Engineer: How does an antibody grip a site where acidic side chains and exposed loop backbone lie beside a greasy patch between helices? The target is a DUF732 domain-containing protein from Mycobacteriaceae.

Target sequence: MAGFALGSAATAHAQTDDERFVNAVDTLGIETAATAEELPAVGHHVCDMLTAGLVGNPNPVPAVRGVVTTLAGNGMSKEQAVGLMRASSAVYCPQFARFMGR

Starting Fv: VH: EVQLVESGGGLVQPGGSLRLSCAASGFNFIYVSYHWVRQAPGKGLEWVASILVLDGSTYYADSVKGRFTISADTSKNTAYLQMNSLRAEDTAVYYCARIPPLQPPEEYNDYWGQGTLVTVSS VL: DIQMTQSPSSLSASVGDRVTITCRASQSIGNRLAWYQQKPGKAPKLLIYSASSLASGVPSRFSGSRSGTDFTLTISSLQPEDFATYYCQQRYRSENTFGQGTKVEIK

Computed backbone of the complex, before any changes:
């Protein structure tokens, strides 16, 4: 009998990473014109930039600041850029999330 | 100033092919999508296809899937719509739009060309 | 496909009138809705994105709002240049479906 109630709960849709990311962006109030399908591509690009700057580098500050600067240079406010970077790392590159909380 | 110029429209018989071009100038953000939107005579707007330049992802309306292919050449700031197996119901003005997904709210806009007419008729 | 049901299909109004146009999405799209204005022989012009955010250069008499899957474009005091056809567009899925349009005519 154990586990059959979980089978009924499994009719509830499990979120993909992309759905989690779009929901995180929306919940944080990060206003963009990106569609729910375009936004994940931006999130992956943020993680690519973080990977390039953080892997093998003991000081995370220049890389994190550099991502925010790049996003802001592409039209976002600094607040939007920080929020987007935090959501991207939380969903797509959680190994870097600890650098975002500070 | 961003400007978009469509070209490649014309008269074609059913079953024929055309390639539309959308040449863009004056805008350098790395996050951009191109869209094709059509409007049949006396009708409303119909979205046709889009491409996100960042990763090359493409999307199509069901009415054109398998017949139309969108592409972009980033070195030329140009998007293309290859239209194959054309039908009478494809007759429309085809607009190109360039939509930046990321811009500050107070400065946000998108950009449209003036359209190119495609007529599919025997 | 996400269906966008726009109403009314047309309306007649006088300069100075408050005009309201509605659009309903067939499913949740969050705030990912745009409003466009189109004049005969011209390309569409973006008025509102993200349900309520004005595009650059759009006069403040235009406003957008959302309640669930119902979206409203309001023109608070209609001007002569506002006689046009208006479209909503969902921008949640990349198949950016348009509503059927609302023609605003001079009374």
């Amino acid at each position: 009998m154990a586990g059959f109630a979980l089978g009924s709960a499994a009719t509830a849709h499990a979120q993909t990473d992309d759905e989690r990311f779009v929901n995180a962006v929306d919940t944080l109030g990060i206003e963009t014109a990106a569609t729910a399908e375009e936004l994940p591509a931006v999130g992956h690009h943020v993680c690519d930039m973080l990977t390039a700057g953080l892997v093998g580098n003991p000081n995370p500050v220049p890389a994190v600041r550099g991502v925010v600067t790049t996003l802001a240079g592409n039209g976002m406010s600094k607040e939007q850029a920080v929020g987007l970077m935090r959501a991207s790392s939380a969903v797509y590159c959680p190994q870097f999330a600890r650098f975002m909380g500070r | 100033e961003v400007q978009l110029v469509e070209s490649g429209g014309g008269l074609v018989q059913p079953g024929g092919s055309l390639r539309l071009s959308c040449a863009a100038s004056g805008f350098n953000f790395i996050y951009v999508s191109y869209h094709w939107v059509r409007q049949a005579p006396g009708k409303g707007l119909e979205w046709v296809a889009s491409i996100l330049v960042l990763d090359g992802s493409t999307y199509y309306a069901d009415s054109v899937k398998g017949r139309f292919t969108i592409s972009a050449d980033t070195s030329k700031n140009t998007a293309y719509l290859q239209m194959n197996s054309l039908r009478a119901e494809d007759t429309a003005v085809y607009y190109c739009a360039r939509i930046p997904p990321l811009q500050p709210p107070e400065e946000y806009n998108d950009y449209w060309g003036q359209g190119t007419l495609v007529t599919v008729s025997s | 496909d996400i269906q966008m049901t726009q109403s009314p299909s047309s309306l007649s109004a006088s300069v100075g009138d408050r005009v309201t146009i509605t659009c309903r999405a067939s499913q949740s799209i969050g705030n990912r809705l745009a409003w466009y204005q189109q004049k005969p022989g011209k390309a569409p012009k973006l008025l509102i994105y993200s349900a309520s955010s004005l595009a650059s250069g759009v006069p403040s008499r235009f406003s957008g709002s959302r309640s669930g899957t119902d979206f409203t474009l309001t023109i608070s005091s209609l001007q002569p240049e506002d006689f046009a056809t208006y479209y909503c567009q969902q921008r949640y899925r990349s198949e950016n479906t348009f509503g059927q349009g609302t023609k605003v005519e001079i009374k």

Analyst: All structures and binding effects here are computed, not measured. Numbering is sequential along each chain. Antibody residues are marked heavy or light; the rest are the target's.

Engineer: The first mutant has asparagine in place of heavy Leu102, which touches Thr32 and Met76, tyrosine in place of heavy Pro105, which touches Glu31, and lysine in place of light Ser50, which grazes Glu31. Tighter or looser?

Analyst: Looser, by prediction. Light Lys50 gains a salt bridge to Glu31, but light Ser53 loses its hydrogen bond there. Heavy Asn102 and heavy Tyr105 leave Thr32 and Glu31, which may outweigh the bridge.

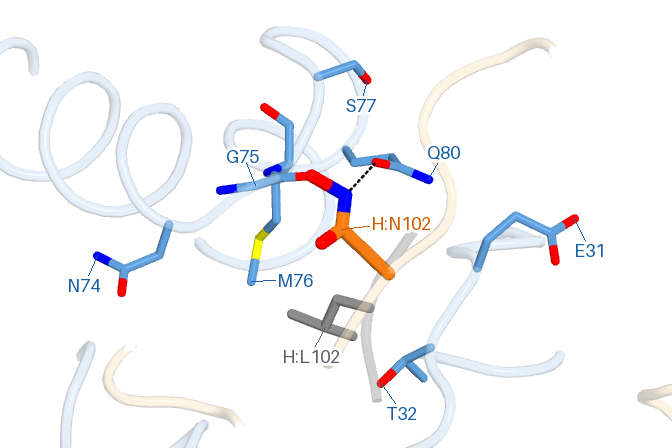
Asparagine (orange) in place of heavy Leu102 (gray, overlaid on the new pose), near target Thr32, Gly75 and Met76 (blue). The close-ups each come from a single predicted structure, whose polar contacts are dashed; the description keeps to bonds found in a majority of the models.

Engineer: Take arginine in place of heavy Ser33, which hardly reaches Glu38. True or false: binding weakens?

Analyst: False; predicted binding tightens, and the substitution stays. The longer, positive side chain forms a salt bridge with Glu38 and a hydrogen bond to the Ala33 backbone, likely explaining the gain.

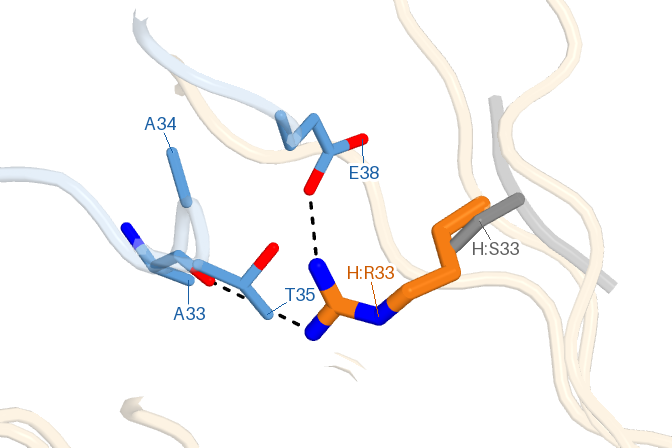
Arginine in place of heavy Ser33, near target Ala33 and Glu38.

Engineer: Imagine leucine in place of that heavy Arg33, alanine in place of heavy Leu54, which contacts Ala41, Val42 and His45, and glutamate in place of heavy Gln103, which brushes Glu31. How does affinity compare?

Analyst: Far lower than the best design so far, as modelled, with no reliable pose. Removing a salt bridge, trimming a nonpolar contact and adding negative charge could each contribute.

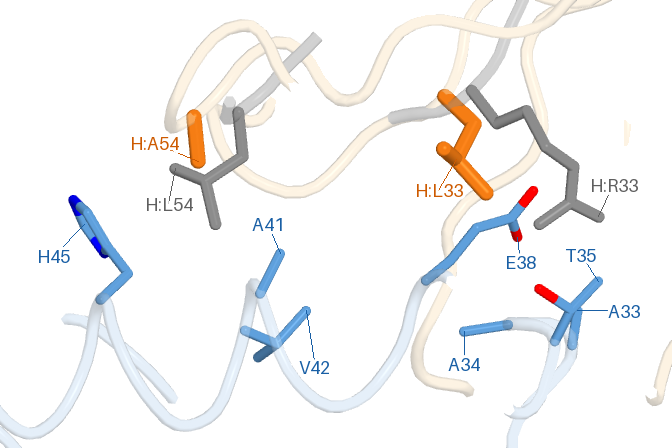
Leucine in place of heavy Arg33 and alanine in place of heavy Leu54, with target Glu38 and His45.

Engineer: Gain or loss from leucines in place of heavy Phe29 and heavy Ile30, both contacting Asn74, plus phenylalanine in place of the scarcely engaged heavy Gln103?

Analyst: A large predicted loss, although heavy Phe103 reaches greasy Leu39, Val42 and Leu84. Backbone pairing with Ala33 passes from heavy Pro101 to heavy Leu102, suggesting a costly loop rearrangement.

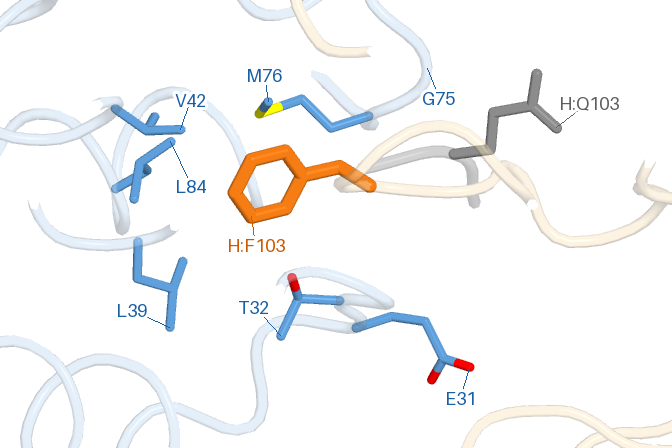
Phenylalanine in place of heavy Gln103, near target Leu39, Val42 and Leu84.

Engineer: Now threonine in place of heavy Phe29 and leucine in place of heavy Ile30, again at Asn74, with lysine in place of heavy Tyr59, which rests against Glu37. Positive, negative or null?

Analyst: Negative, as computed. Heavy Lys59 pairs with Glu37 and heavy Thr29 hydrogen-bonds to Asn74, but the heavy loop's backbone bonds to Asn74 disappear, perhaps costing more.

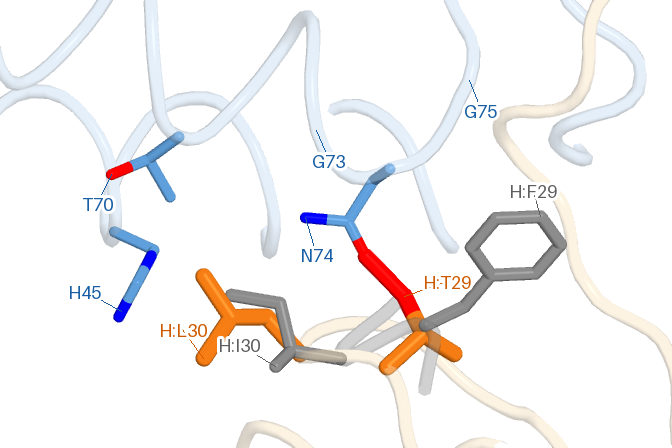
Threonine in place of heavy Phe29 and leucine in place of heavy Ile30, near target Asn74.

Engineer: What would you anticipate from tyrosine in place of heavy Phe29, against Asn74, and valine in place of light Ile29, which has no lasting target contact?

Analyst: A predicted improvement, so both carry forward. Heavy Tyr29 also reaches Gly73, and heavy Leu102 gains Val42 and Leu71. Better seating may be responsible, though neither substitution is isolated.

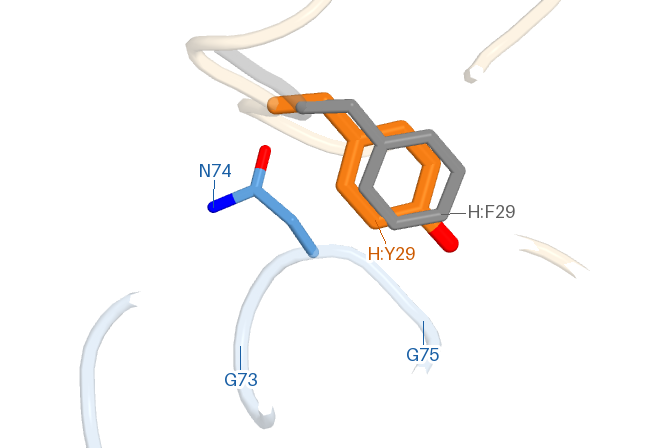
Tyrosine in place of heavy Phe29, near target Gly73 and Asn74.

Engineer: Would asparagine in place of light Arg93, which forms a salt bridge with Glu37, tighten or loosen the grip?

Analyst: Loosen it greatly, by prediction. Asparagine still touches Glu37 but cannot balance its charge, the likely problem.

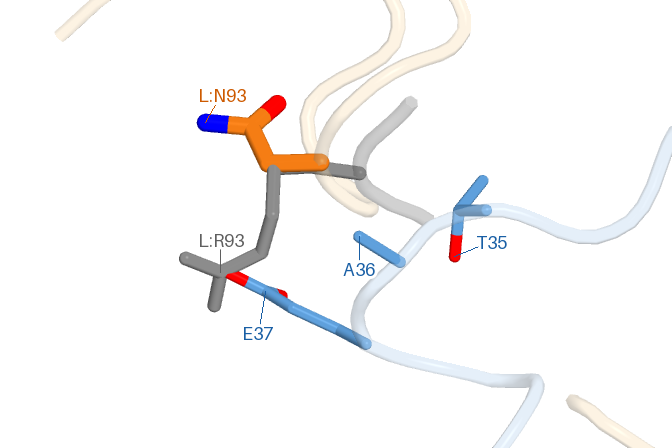
Asparagine in place of light Arg93, near target Glu37.

Engineer: Consider tyrosine in place of light Arg32, which pairs with Asp26 and hydrogen-bonds to the Ala34 backbone. True or false: binding weakens?

Analyst: True; modelled binding falls sharply. Tyrosine touches Val22 and Ala36 and hydrogen-bonds to Asp26, apparently a poor exchange for the salt bridge and backbone bond.

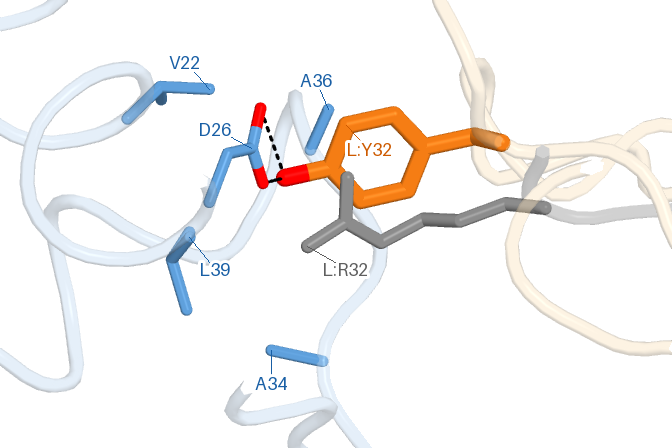
Tyrosine in place of light Arg32, near target Val22, Asp26 and Ala36.

Engineer: Imagine asparagine in place of heavy Pro101, which pairs backbones with Ala33 and Ala34 and touches Glu38, plus phenylalanine in place of light Tyr49, which grazes Glu31. How does affinity compare?

Analyst: Expected affinity is much lower. The backbone pairing survives, but neighbouring heavy Leu102 loses Val42 and Leu71, so the loop may sit less snugly.

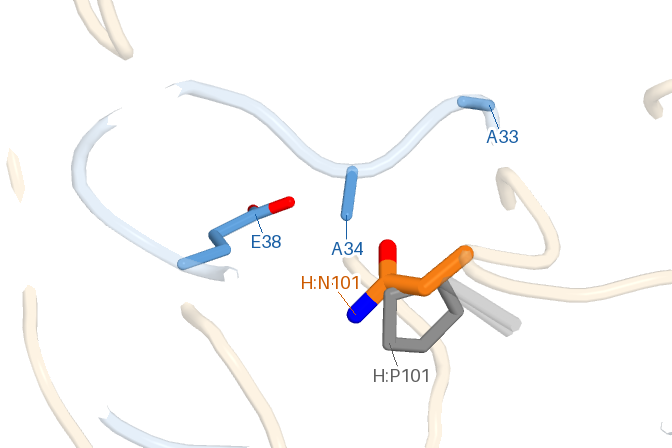
Asparagine in place of heavy Pro101, near target Ala33, Ala34 and Glu38.

Engineer: Gain or loss from serine in place of heavy Ile30, whose backbone bonds to Asn74, and asparagine in place of light Tyr92, which covers Ala36 and pairs with its backbone?

Analyst: A large computed loss. Both backbone bonds persist, but the packing against Ala36 goes and the pose shifts. The larger side chains may help position the antibody.

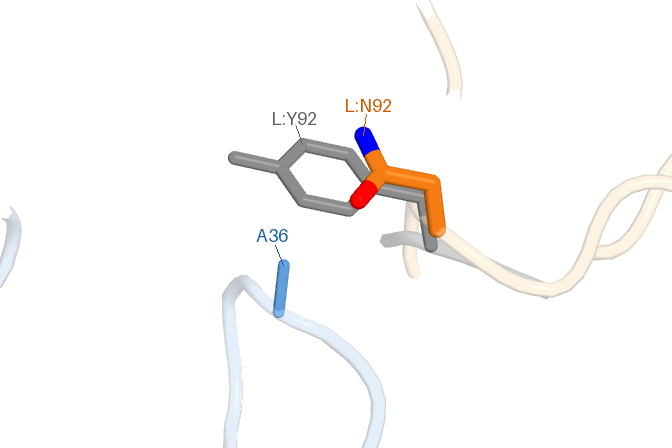
Asparagine in place of light Tyr92, near target Ala36.

Engineer: Next is lysine in place of heavy Tyr31, which contacts Val42, His45 and Leu71, asparagine in place of heavy Pro100, which skims Ala33, and aspartate in place of light Ser94, hydrogen-bonded to Thr35 and Glu37. Positive, negative or null?

Analyst: Strongly negative in prediction, without a trustworthy pose. Losing the ring and putting an acid beside Glu37 are plausible causes.

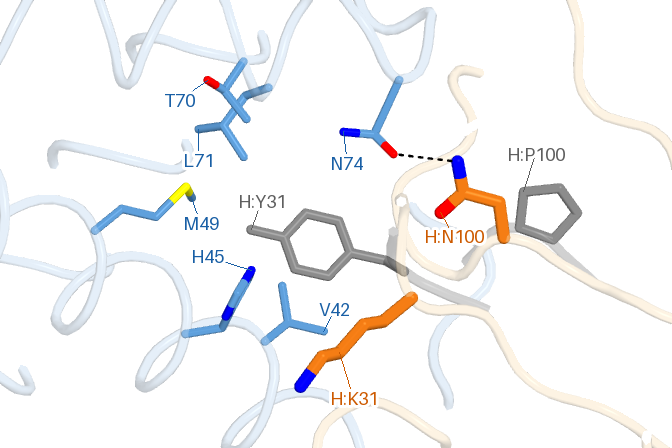
Lysine in place of heavy Tyr31 and asparagine in place of heavy Pro100, with target Val42, His45 and Leu71.

Engineer: What do you expect from tyrosine in place of heavy Arg33 and serine in place of heavy Pro101, both contacting Ala33 and Glu38, with lysine in place of light Tyr49, near Glu31?

Analyst: A steep predicted decline. The pose is too uncertain to read, though the arginine's salt bridge is necessarily gone.

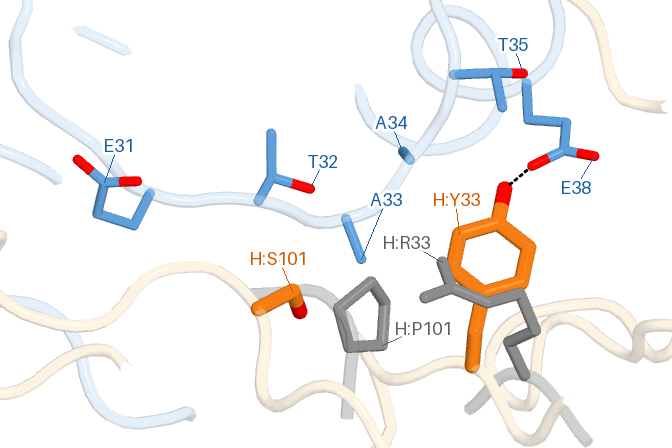
Tyrosine in place of heavy Arg33 and serine in place of heavy Pro101, with target Ala33 and Glu38.

Engineer: Would isoleucine in place of heavy Leu102, now against Val42, Leu71, Asn74 and Met76, tighten or loosen the grip?

Analyst: Likely neither, as modelled, so leucine stays. Isoleucine keeps Met76 and trades the others for Ile30, Thr32, Gln80 and Leu84, seemingly an even exchange.

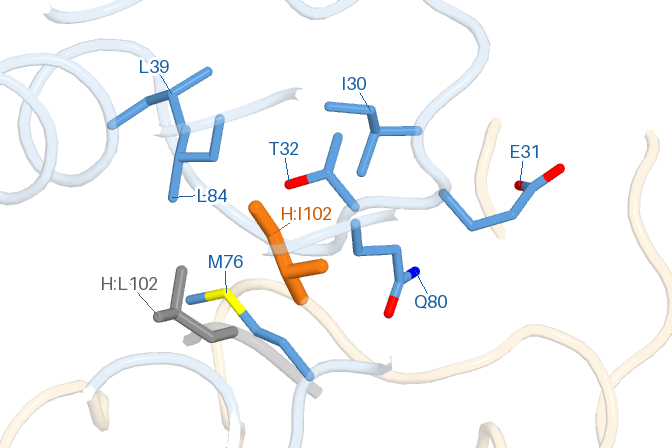
Isoleucine in place of heavy Leu102, near target Ile30, Met76 and Leu84.

Engineer: Take tryptophan in place of heavy Pro104, which only brushes Glu31 through Ala33 and Gly75. True or false: this mutant binds less tightly?

Analyst: True, by a wide predicted margin. Tryptophan reaches Gln80, but contacts with Gly73, Asn74 and Glu37 are lost elsewhere. Proline may be shaping the loop.

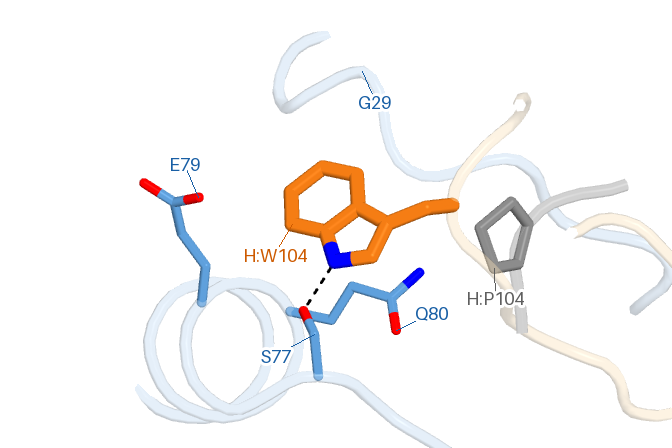
Tryptophan in place of heavy Pro104 (overlaid on the new pose), near target Ser77 and Gln80.

Engineer: Imagine leucine in place of heavy Pro101, on Ala33 and Ala34, phenylalanine in place of heavy Leu102, in the greasy patch, and tryptophan in place of heavy Tyr108, now without steady contact. How does affinity compare?

Analyst: Predicted affinity is higher, and all three stay. Heavy Leu101 makes backbone bonds to Thr32 and Ala33, heavy Phe102 contacts Ile30, Thr32, Val42, Met76 and Leu84, and heavy Trp108 covers Glu31 through Ala33. Broader packing probably helps, but the credit cannot be divided.

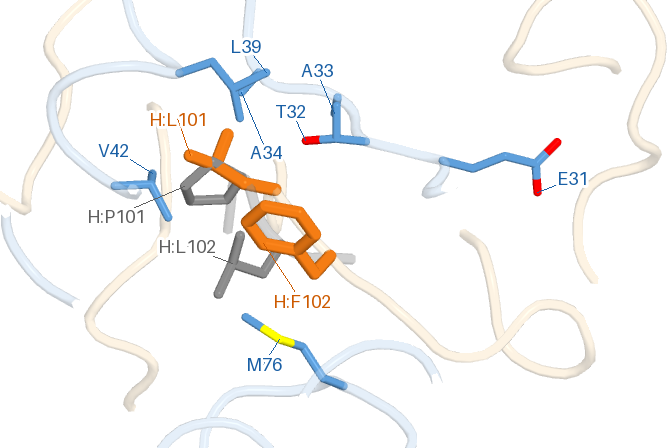
Phenylalanine in place of heavy Leu102 and leucine in place of heavy Pro101, near target Ala33, Val42 and Met76.

Engineer: Which design is best overall?

Analyst: That mutant, predicted to bind far better than the start: VH: EVQLVESGGGLVQPGGSLRLSCAASGFNYIYVRYHWVRQAPGKGLEWVASILVLDGSTYYADSVKGRFTISADTSKNTAYLQMNSLRAEDTAVYYCARIPLFQPPEEWNDYWGQGTLVTVSS VL: DIQMTQSPSSLSASVGDRVTITCRASQSVGNRLAWYQQKPGKAPKLLIYSASSLASGVPSRFSGSRSGTDFTLTISSLQPEDFATYYCQQRYRSENTFGQGTKVEIK

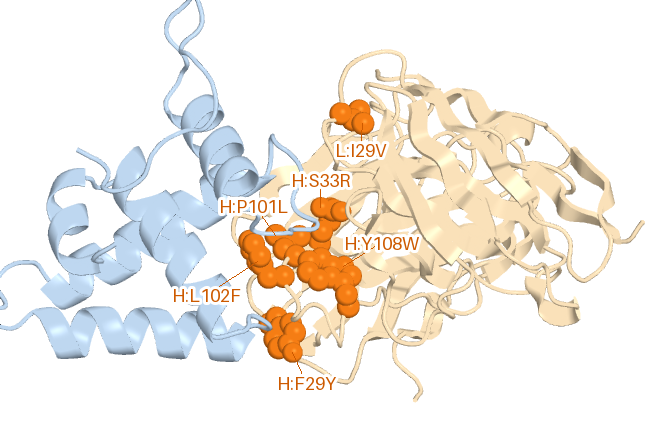
The final complex, target pale blue and binder pale orange, with substituted side chains as orange spheres.

Engineer: What does this target want?

Analyst: The predictions favor arginines facing its acids: light Arg32 at Asp26, light Arg93 at Glu37 and heavy Arg33 at Glu38. They favor nonpolar bulk at heavy position 102, aromatics at heavy positions 29 and 31 around Asn74, and backbone bonds to the exposed loop from heavy position 101 and light Tyr92, with heavy Trp108 packed alongside.

They disfavor removing those arginines or putting tryptophan in place of heavy Pro104. Less certainly, since they come from combined substitutions, the losses warn against polar residues at heavy positions 101 and 102. A new salt bridge or buried ring may not pay when existing contacts are disturbed.